Biochemist: The target is a DinB-like domain-containing protein from Helicobacter: MQKDILLLMGRYNQSANSAMIEVLEDLDEVALHKDRGLYYKSIIGTMVHYTAGDASFFKDYFASFCENPPSASKIEAMLESPFALKSEIANDATNLFAAREEIDSYILQVIEGIGDFSAIKELAFPWGAMKKPVYQFIFGILNHGTHHRGMIASVLDTLGVQNDFNGALGI

The starting binder is a nanobody, numbered sequentially: QLQLVESGGGLVQAGGSMRLSCAASGFTLGWAAGWHRQAPGKQRELVAKIFEFFTSYDDSVKGRFTISRDNTKNTVYLQMNSLKVEDTAVYYCAAYDFRNGRVDEYWGQGTQVTVSS

Backbone model:
């Protein structure tokens, strides 16, 4: 059952981000913004990256897979432009954490609203179209979040900060 | 300065292999990059594209070419195997930058690939 698996991945995404936020709340802003050698530099830079992606992919593309898409007004309010969070969210951990939680709720609403995960859809991005089954688009973005949480967890390990985002699956 | 620099082109015999590199400076490759090619007297055509974690290939290169990226070097690659004479072209890298809330498009200068029989 594609929907059941993708809903499980969506609930994991929400739980894992929540678990990560609880850990990150105990770090100060300087520690969160410090360049750790990651591709997106810091813990916050990495989180901003996949948060902006999730917001834009789900709002502007994946919601179209729903017959009755959920309201995107809160998600739209977070974005300065496609794939870019407003600076007051991207530069402030408290605002970023709140935005992440809203986006994770929205993601689940979108996944719940999709009726046919096997349908082949063409998404017209500014740099070109991509044609794939719906479940590959959804799986890809949720797997992308897991990838970046793993990068953040690795940094936290080097700092001696206890973390377990894998356990957030709860199965 | 924001730029893309291709490298790795040259002369190769048919059936051979070559890897092209496209290094970004001044911005992070992040979301989307692709390889295009233009043979003499022909229009530029898409060869391969990567959008973060999705890839797509022109049918003429499927199974022979692989697009990939190295985050530590801010670089995208095109691995070209089982090269054919018809793969002879100038290969161009394209990328999109989402810094400052805009979608900016960048192109490299191109690198020549010549496949001899």
């Amino acid at each position: 059952m594609q929907k059941d698996i993708l809903l499980l991945m969506g609930r994991y995404n929400q739980s894992a981000n929540s678990a990560m936020i609880e850990v990150l709340e105990d770090l100060d802003e300087v520690a969160l913004h410090k360049d750790r050698g990651l591709y997106y530099k810091s813990i916050i830079g990495t989180m901003v990256h996949y948060t902006a992606g999730d917001a834009s992919f789900f709002k502007d593309y994946f919601a179209s897979f729903c017959e009755n898409p959920p309201s995107a007004s809160k998600i739209e309010a977070m974005l300065e432009s496609p794939f870019a969070l407003k600076s007051e969210i991207a530069n402030d951990a408290t605002n970023l954490f709140a935005a992440r939680e809203e986006i994770d709720s929205y993601i689940l609403q979108v996944i719940e609203g999709i009726g046919d995960f096997s349908a082949i859809k063409e998404l017209a991005f500014p740099w070109g179209a991509m044609k794939k089954p719906v479940y590959q688009f959804i799986f890809g973005i949720l797997n992308h979040g897991t990838h970046h949480r793993g990068m953040i967890a690795s940094v936290l390990d080097t700092l001696g900060v206890q973390n377990d985002f894998n356990g957030a699956l709860g199965i | 300065q924001l730029q893309l620099v291709e490298s790795g082109g040259g002369l190769v015999q048919a059936g051979g292999s070559m890897r092209l590199s496209c290094a970004a400076s001044g911005f992070t490759l992040g979301w989307a990059a692709g390889w295009h090619r233009q043979a003499p007297g022909k229009q530029r055509e898409l060869v391969a594209k990567i959008f973060e974690f999705f890839t797509s290939y022109d049918d003429s290169v499927k199974g022979r070419f692989t697009i990939s990226r190295d985050n530590t070097k801010n670089t995208v690659y095109l691995q070209m195997n089982s090269l054919k004479v018809e793969d002879t072209a100038v290969y161009y890298c394209a990328a999109y930058d989402f810094r400052n809330g805009r979608v900016d498009e960048y192109w490299g200068q191109g690198t020549q690939v010549t496949v001899s029989s």

Structural biologist: All structures and outcomes here are computed predictions, not measurements.

Biochemist: Binder Phe54 touches target Met130, Lys132 and Phe137, and binder Tyr96 meets target Trp127; binder Asn100 and Val103 lack stable contacts. Do F54Y, Y96W, N100D and V103Y together raise binding?

Structural biologist: They don't; predicted binding falls sharply. No reliable pose emerges, so the cause is unclear.

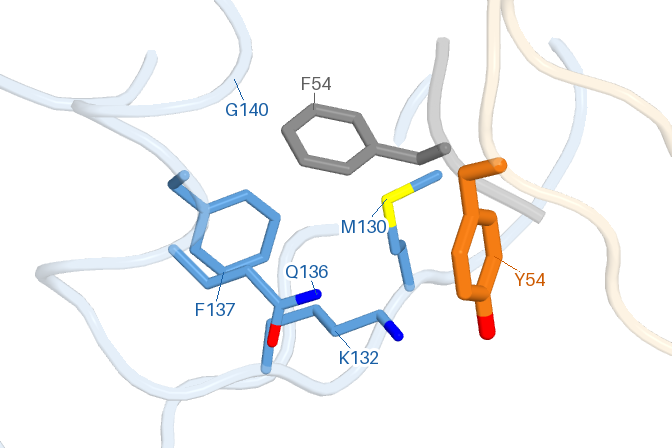
F54Y, old side chain gray and new orange, with target residues including Met130, Lys132 and Phe137 in blue. Only one of the repeated predictions is pictured each time, with dashes for its possible hydrogen bonds; the description keeps to bonds found in a majority of the models.

Biochemist: Binder Phe51, in CDR2, sits against target Phe57, Phe83, Phe125, Trp127 and Met130. Is F51L beneficial?

Structural biologist: Yes, it is predicted to be, and this becomes the working design. Leucine keeps target Phe57, Trp127 and Met130, while binder Glu52 gains packing and a hydrogen bond to target His148. A smaller hydrophobic residue may let its neighbor settle better.

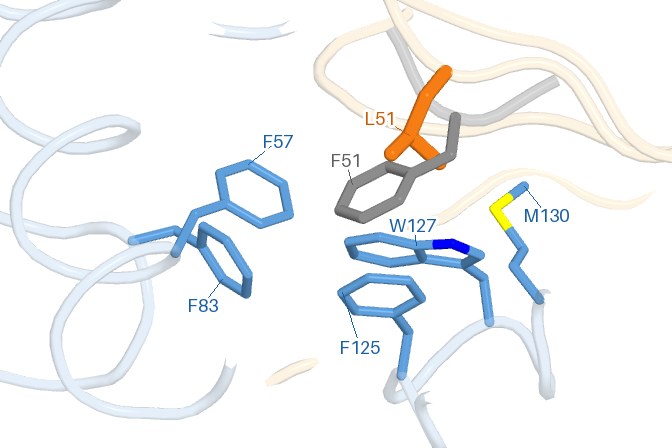
F51L among target Phe57, Phe83, Phe125, Trp127 and Met130.

Biochemist: Binder Ala32 and Tyr96 touch target Trp127. Binder Glu52 hydrogen-bonds to target Tyr40, His49, His144 and His148, and binder Phe53 lies against target helices. Does a variant with A32V, E52T, F53T and Y96N outperform the working design?

Structural biologist: No, it underperforms badly in prediction, with no dependable pose. Threonine may be too short for glutamate's hydrogen bonds, but the other substitutions could also contribute.

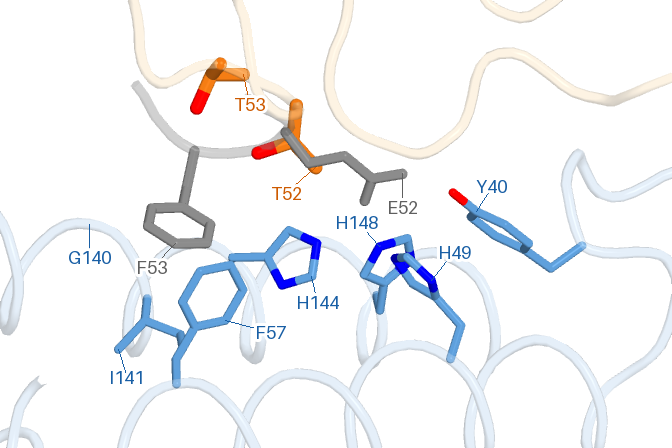
E52T and F53T overlaid on the earlier pose, near target Tyr40, His49, His144 and His148.

Biochemist: Binder Leu29 and Gly101 make backbone hydrogen bonds to target Tyr39 and Ser81, respectively; binder Phe54 and Tyr96 supply aromatic packing. After L29W, F54M, Y96I and G101A, does the nanobody bind more or less avidly?

Structural biologist: Far less avidly, the prediction suggests. It cannot be placed reliably, and no single substitution can be blamed.

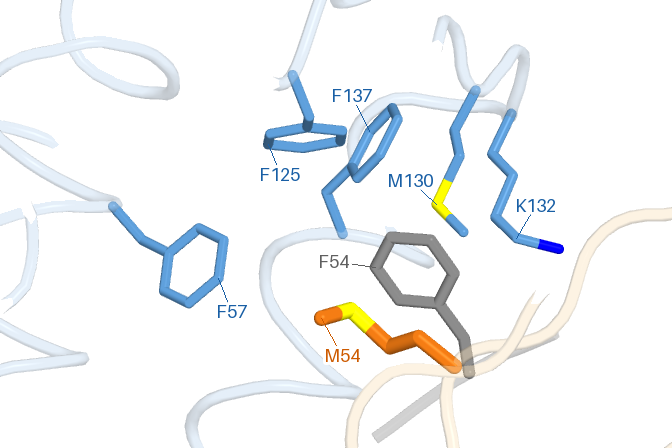
F54M overlaid on the earlier pose, near target Met130, Lys132 and Phe137.

Biochemist: Binder Ala32, in CDR1, rests on target Trp127. Say whether A32G raises binding.

Structural biologist: It doesn't; it lowers predicted binding. That contact goes, as does binder Glu52's packing against target Tyr40. The methyl group apparently helps in this setting.

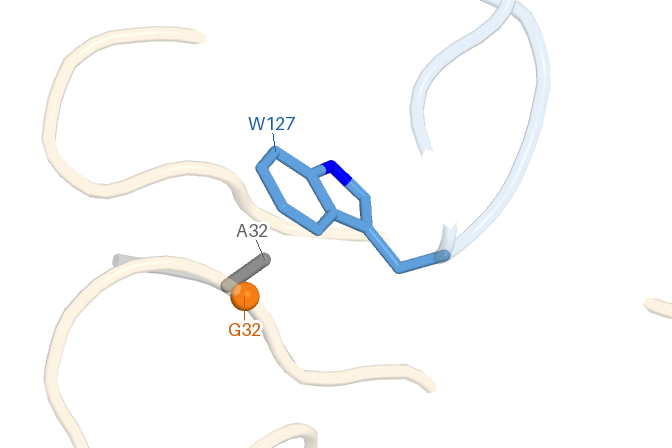
A32G beside target Trp127.

Biochemist: Binder Phe53 contacts target Phe57, Gly140, Ile141 and His144. Can F53S be regarded as beneficial?

Structural biologist: No, it is predicted to be highly detrimental, leaving no trustworthy pose. Small, polar serine probably covers this largely nonpolar patch poorly.

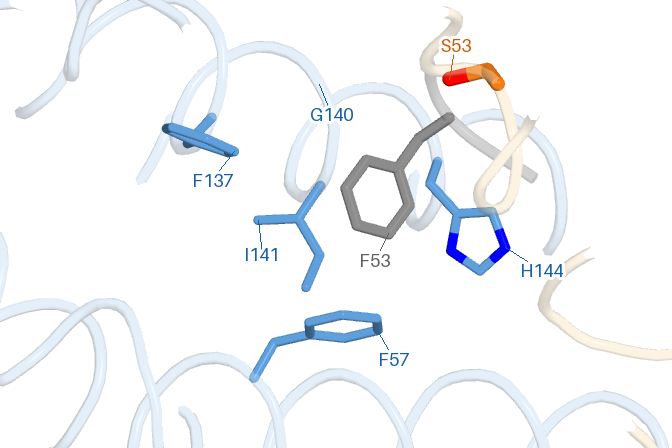
F53S overlaid on the earlier pose, near target Phe57, Gly140, Ile141 and His144.

Biochemist: At that same patch, does F53P outperform the working design?

Structural biologist: Yes, it outperforms in prediction and is carried forward. Proline retains target Gly140, Ile141 and His144. Binder Leu51 gains target Phe125, and binder Phe54 gains target Phe57 and Ile141, though binder Arg69 loses its hydrogen bond to target Tyr39. Unlike serine, proline offers a nonpolar ring, and it may stiffen CDR2 favorably.

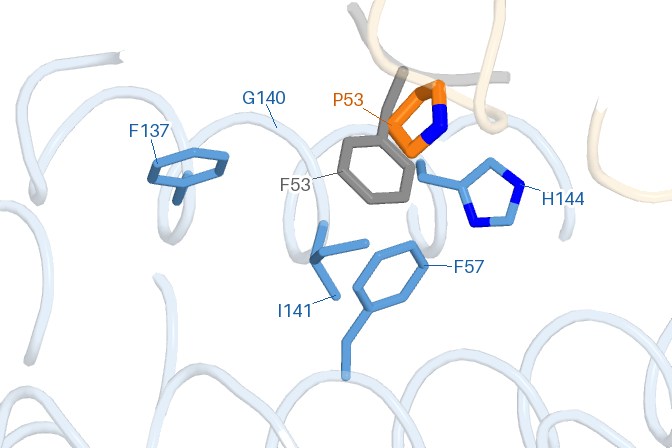
F53P near target Gly140, Ile141 and His144.

Biochemist: Binder Ala32 and Leu51 touch target Trp127, while binder Ser56 and Val103 meet target Met130 and Pro126, respectively. After A32G, L51K, S56F and V103A, is binding more or less avid?

Structural biologist: Much less avid, as modelled, with no reliable pose. Burying lysine's charge among aromatic rings is a plausible cause, though it isn't isolated.

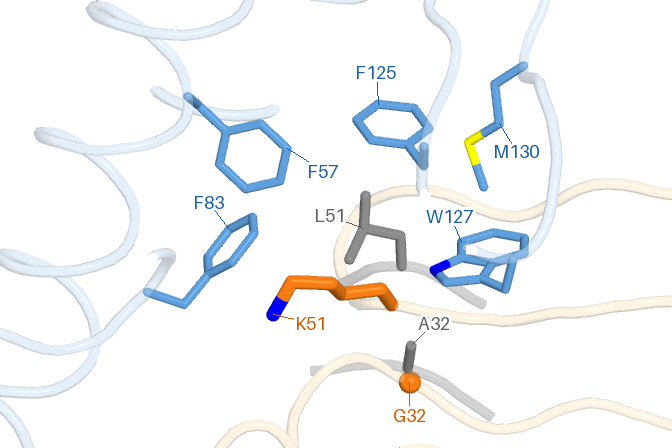
L51K and A32G overlaid on the earlier pose, near target Phe57, Phe125 and Trp127.

Biochemist: Binder Asp104, in CDR3, has no lasting target contact. Does D104S raise binding?

Structural biologist: It doesn't; predicted binding is flat. Serine makes no stable contact either, and aspartate stays.

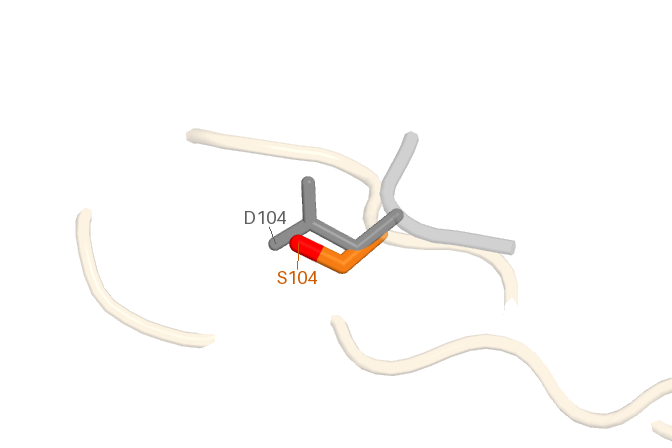
D104S, with no target residue close enough to draw.

Biochemist: Binder Arg102 also lacks a regular partner. Is R102K beneficial?

Structural biologist: No, it is computed to be inconsequential and isn't kept. Lysine preserves the charge and likewise doesn't engage the target.

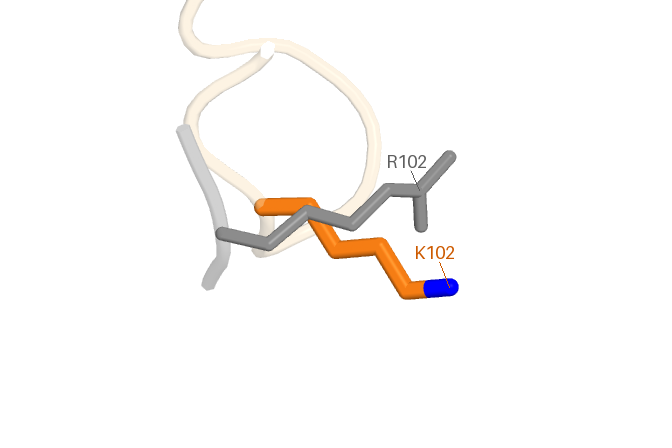
R102K, with no target residue within drawing range.

Biochemist: Binder Ile50 grazes target Trp127 and Met130, binder Phe54 nestles against target Phe57, Phe62 and Phe137, and binder Tyr96 and Phe98 touch target Trp127. Does a variant with I50E, F54Y, Y96I and F98L outperform the working design?

Structural biologist: No, it is predicted to underperform. Binder Tyr54 hydrogen-bonds to target Phe137's backbone but loses target Phe62. Binder Ile96 and Leu98 keep the old partners, and Glu50 only brushes target Met130. Added polarity or reduced aromatic surface might be responsible.

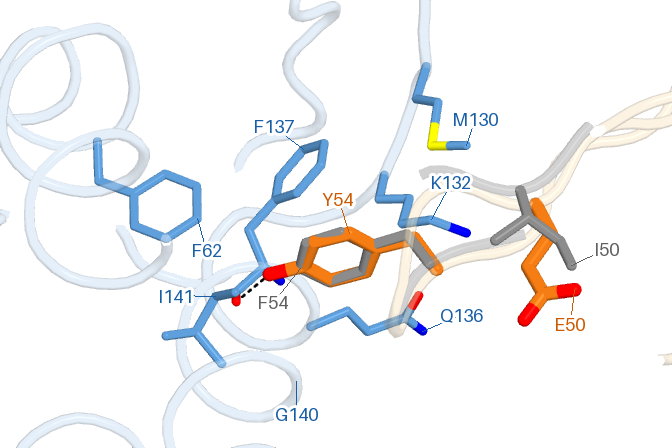
F54Y and I50E near target Phe62, Met130 and Phe137.

Biochemist: Binder Trp31, in CDR1, spans target His49, Gly53, Phe57, Phe83 and His144. After W31N, does the nanobody bind more or less avidly?

Structural biologist: Less avidly, by prediction. Asparagine only skims target Tyr40 and His49. Binder Thr28 loses target Tyr39, and binder Glu52 its hydrogen bond to target His148. The broad indole probably both fills space and positions other contacts.

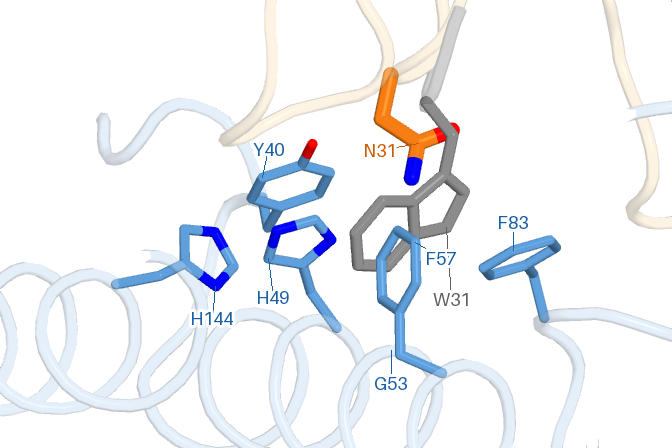
W31N near target His49, Phe57, Phe83 and His144.

Biochemist: Binder Ile50 only just reaches target Trp127 and Met130. Say whether I50L raises binding.

Structural biologist: It doesn't; modelled binding is level, so isoleucine stays. Leucine merely grazes target Met130, consistent with a peripheral role.

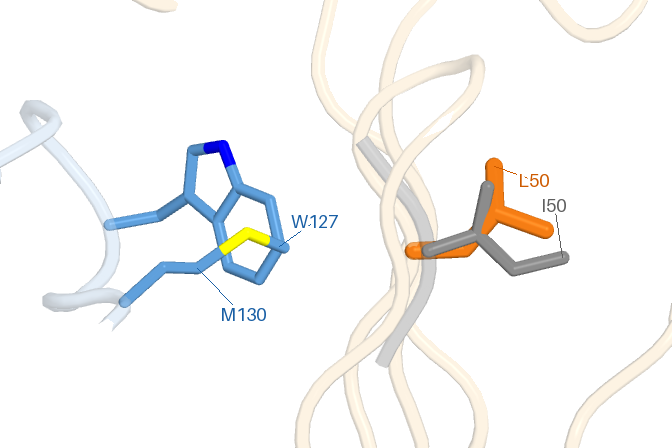
I50L near target Trp127 and Met130.

Biochemist: Binder Gly30 and Gly101 brush target Tyr40 and Ser81, respectively. Binder Tyr96 and Phe98 meet target Trp127, with Phe98 also reaching target Phe83. Are G30S, Y96F, F98M and G101K beneficial together?

Structural biologist: No, they are predicted to be inconsequential and aren't adopted. Binder Phe96 and Met98 preserve the packing, while Ser30 and Lys101 make only glancing contacts. Other hydrophobic side chains can apparently serve around target Trp127.

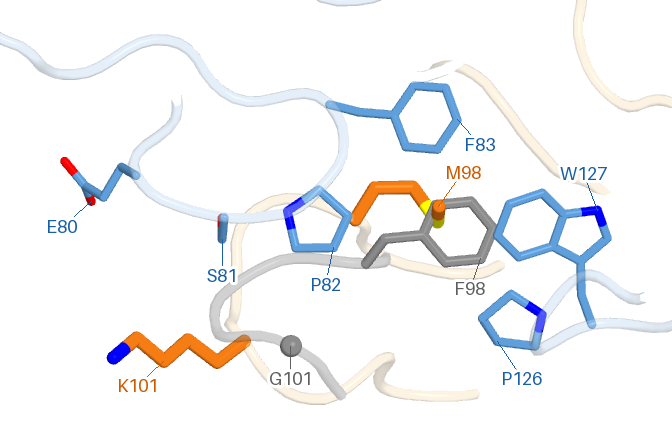
F98M and G101K near target Glu80, Ser81, Phe83 and Trp127.

Biochemist: Binder Gly30 lies by target Tyr40 and binder Val103 on target Pro126; binder Leu51 faces the target's aromatic cluster and Glu52 its histidines. Does a variant with G30W, L51E, E52W and V103L outperform the working design?

Structural biologist: No, its predicted binding is far weaker, and its pose uncertain. Charge among aromatics and bulk at the polar site both look unsuitable, but their effects can't be separated.

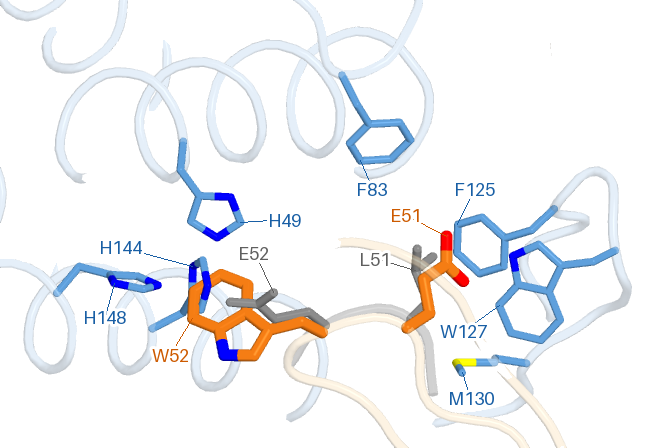
L51E and E52W overlaid on the earlier pose, near target His49, Trp127, His144 and His148.

Biochemist: Binder Leu51 touches target Phe57, Phe125 and Trp127. After L51V, is binding more or less avid?

Structural biologist: Apparently neither; predicted binding looks unchanged, and leucine stays. Valine keeps those partners and adds target Met130, suggesting either aliphatic residue fits.

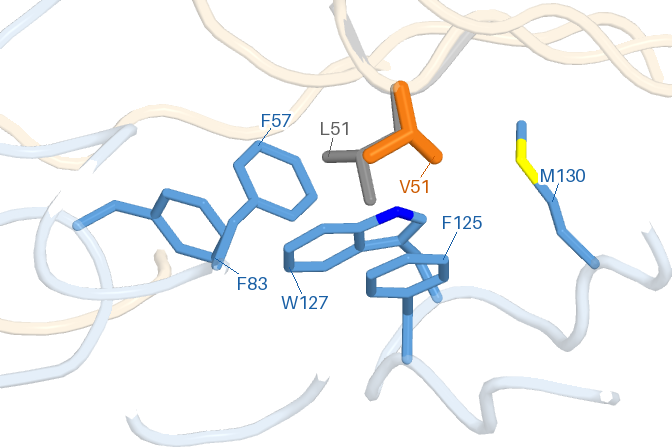
L51V among target Phe57, Phe125, Trp127 and Met130.

Biochemist: Binder Leu29 hydrogen-bonds through its backbone to target Tyr39. Binder Ala32 touches target Trp127, binder Ser56 touches target Met130, and binder Lys49 contacts both while hydrogen-bonding to target Ala129's backbone. Do L29I, A32G, K49N and S56D raise binding?

Structural biologist: They do in prediction, and all are kept. Binder Ile29 retains the backbone bond, while Gly32 and Asn49 make only faint contact. Binder Asp56 keeps target Met130 and hydrogen-bonds to target Lys131's backbone, and binder Arg69 regains its bond to target Tyr39. Those bonds may outweigh the lost contacts, but no substitution earns individual credit, and A32G alone is unfavorable in the earlier design.

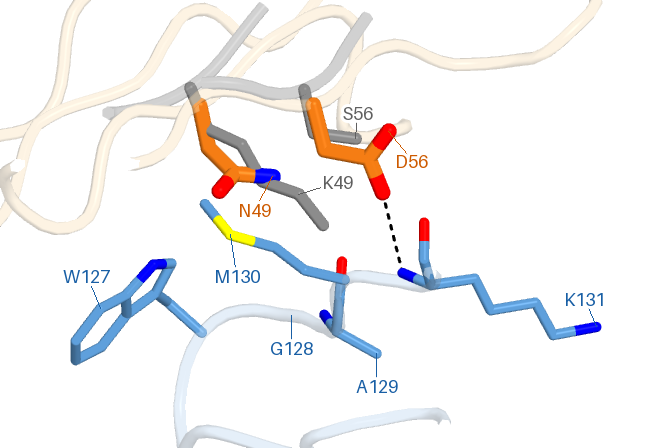
K49N and S56D near target Trp127, Ala129, Met130 and Lys131.

Biochemist: Which design is best overall?

Structural biologist: The one carrying L29I, A32G, K49N, F51L, F53P and S56D, with a confidently modelled interface and far better predicted binding than the start: QLQLVESGGGLVQAGGSMRLSCAASGFTIGWGAGWHRQAPGKQRELVANILEPFTDYDDSVKGRFTISRDNTKNTVYLQMNSLKVEDTAVYYCAAYDFRNGRVDEYWGQGTQVTVSS

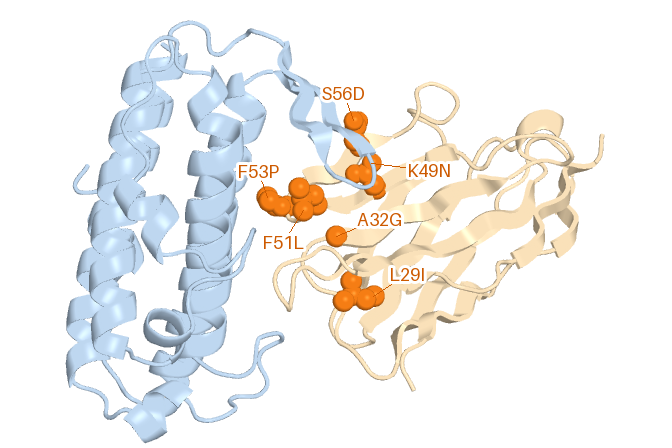
The final complex, target pale blue and binder pale orange, with side chains that differ from the start as orange spheres.

Biochemist: What does this target want from a binder?

Structural biologist: The predictions favor hydrophobic packing around a polar anchor. In the binder, that means a large aromatic at 31, leucine or valine at 51, and proline at 53. Binder Glu52 bonds to target Tyr40, His49, His144 and His148, and binder Phe54 fills the patch around target Phe137, although neither is varied alone.

Around this core, the favored designs cover target Trp127 with hydrophobic residues at binder 96 and 98. Binder Thr55 and Asp56 hydrogen-bond along the target strand at Lys131 and Lys132, while CDR1 and framework residues Arg69, Asn71 and Asn74 hold target Tyr39.

The predictions disfavor small polar residues at binder 31 or 53. Charge at 51 and replacement of Glu52 or Phe54 also look risky, though only on evidence from combined substitutions.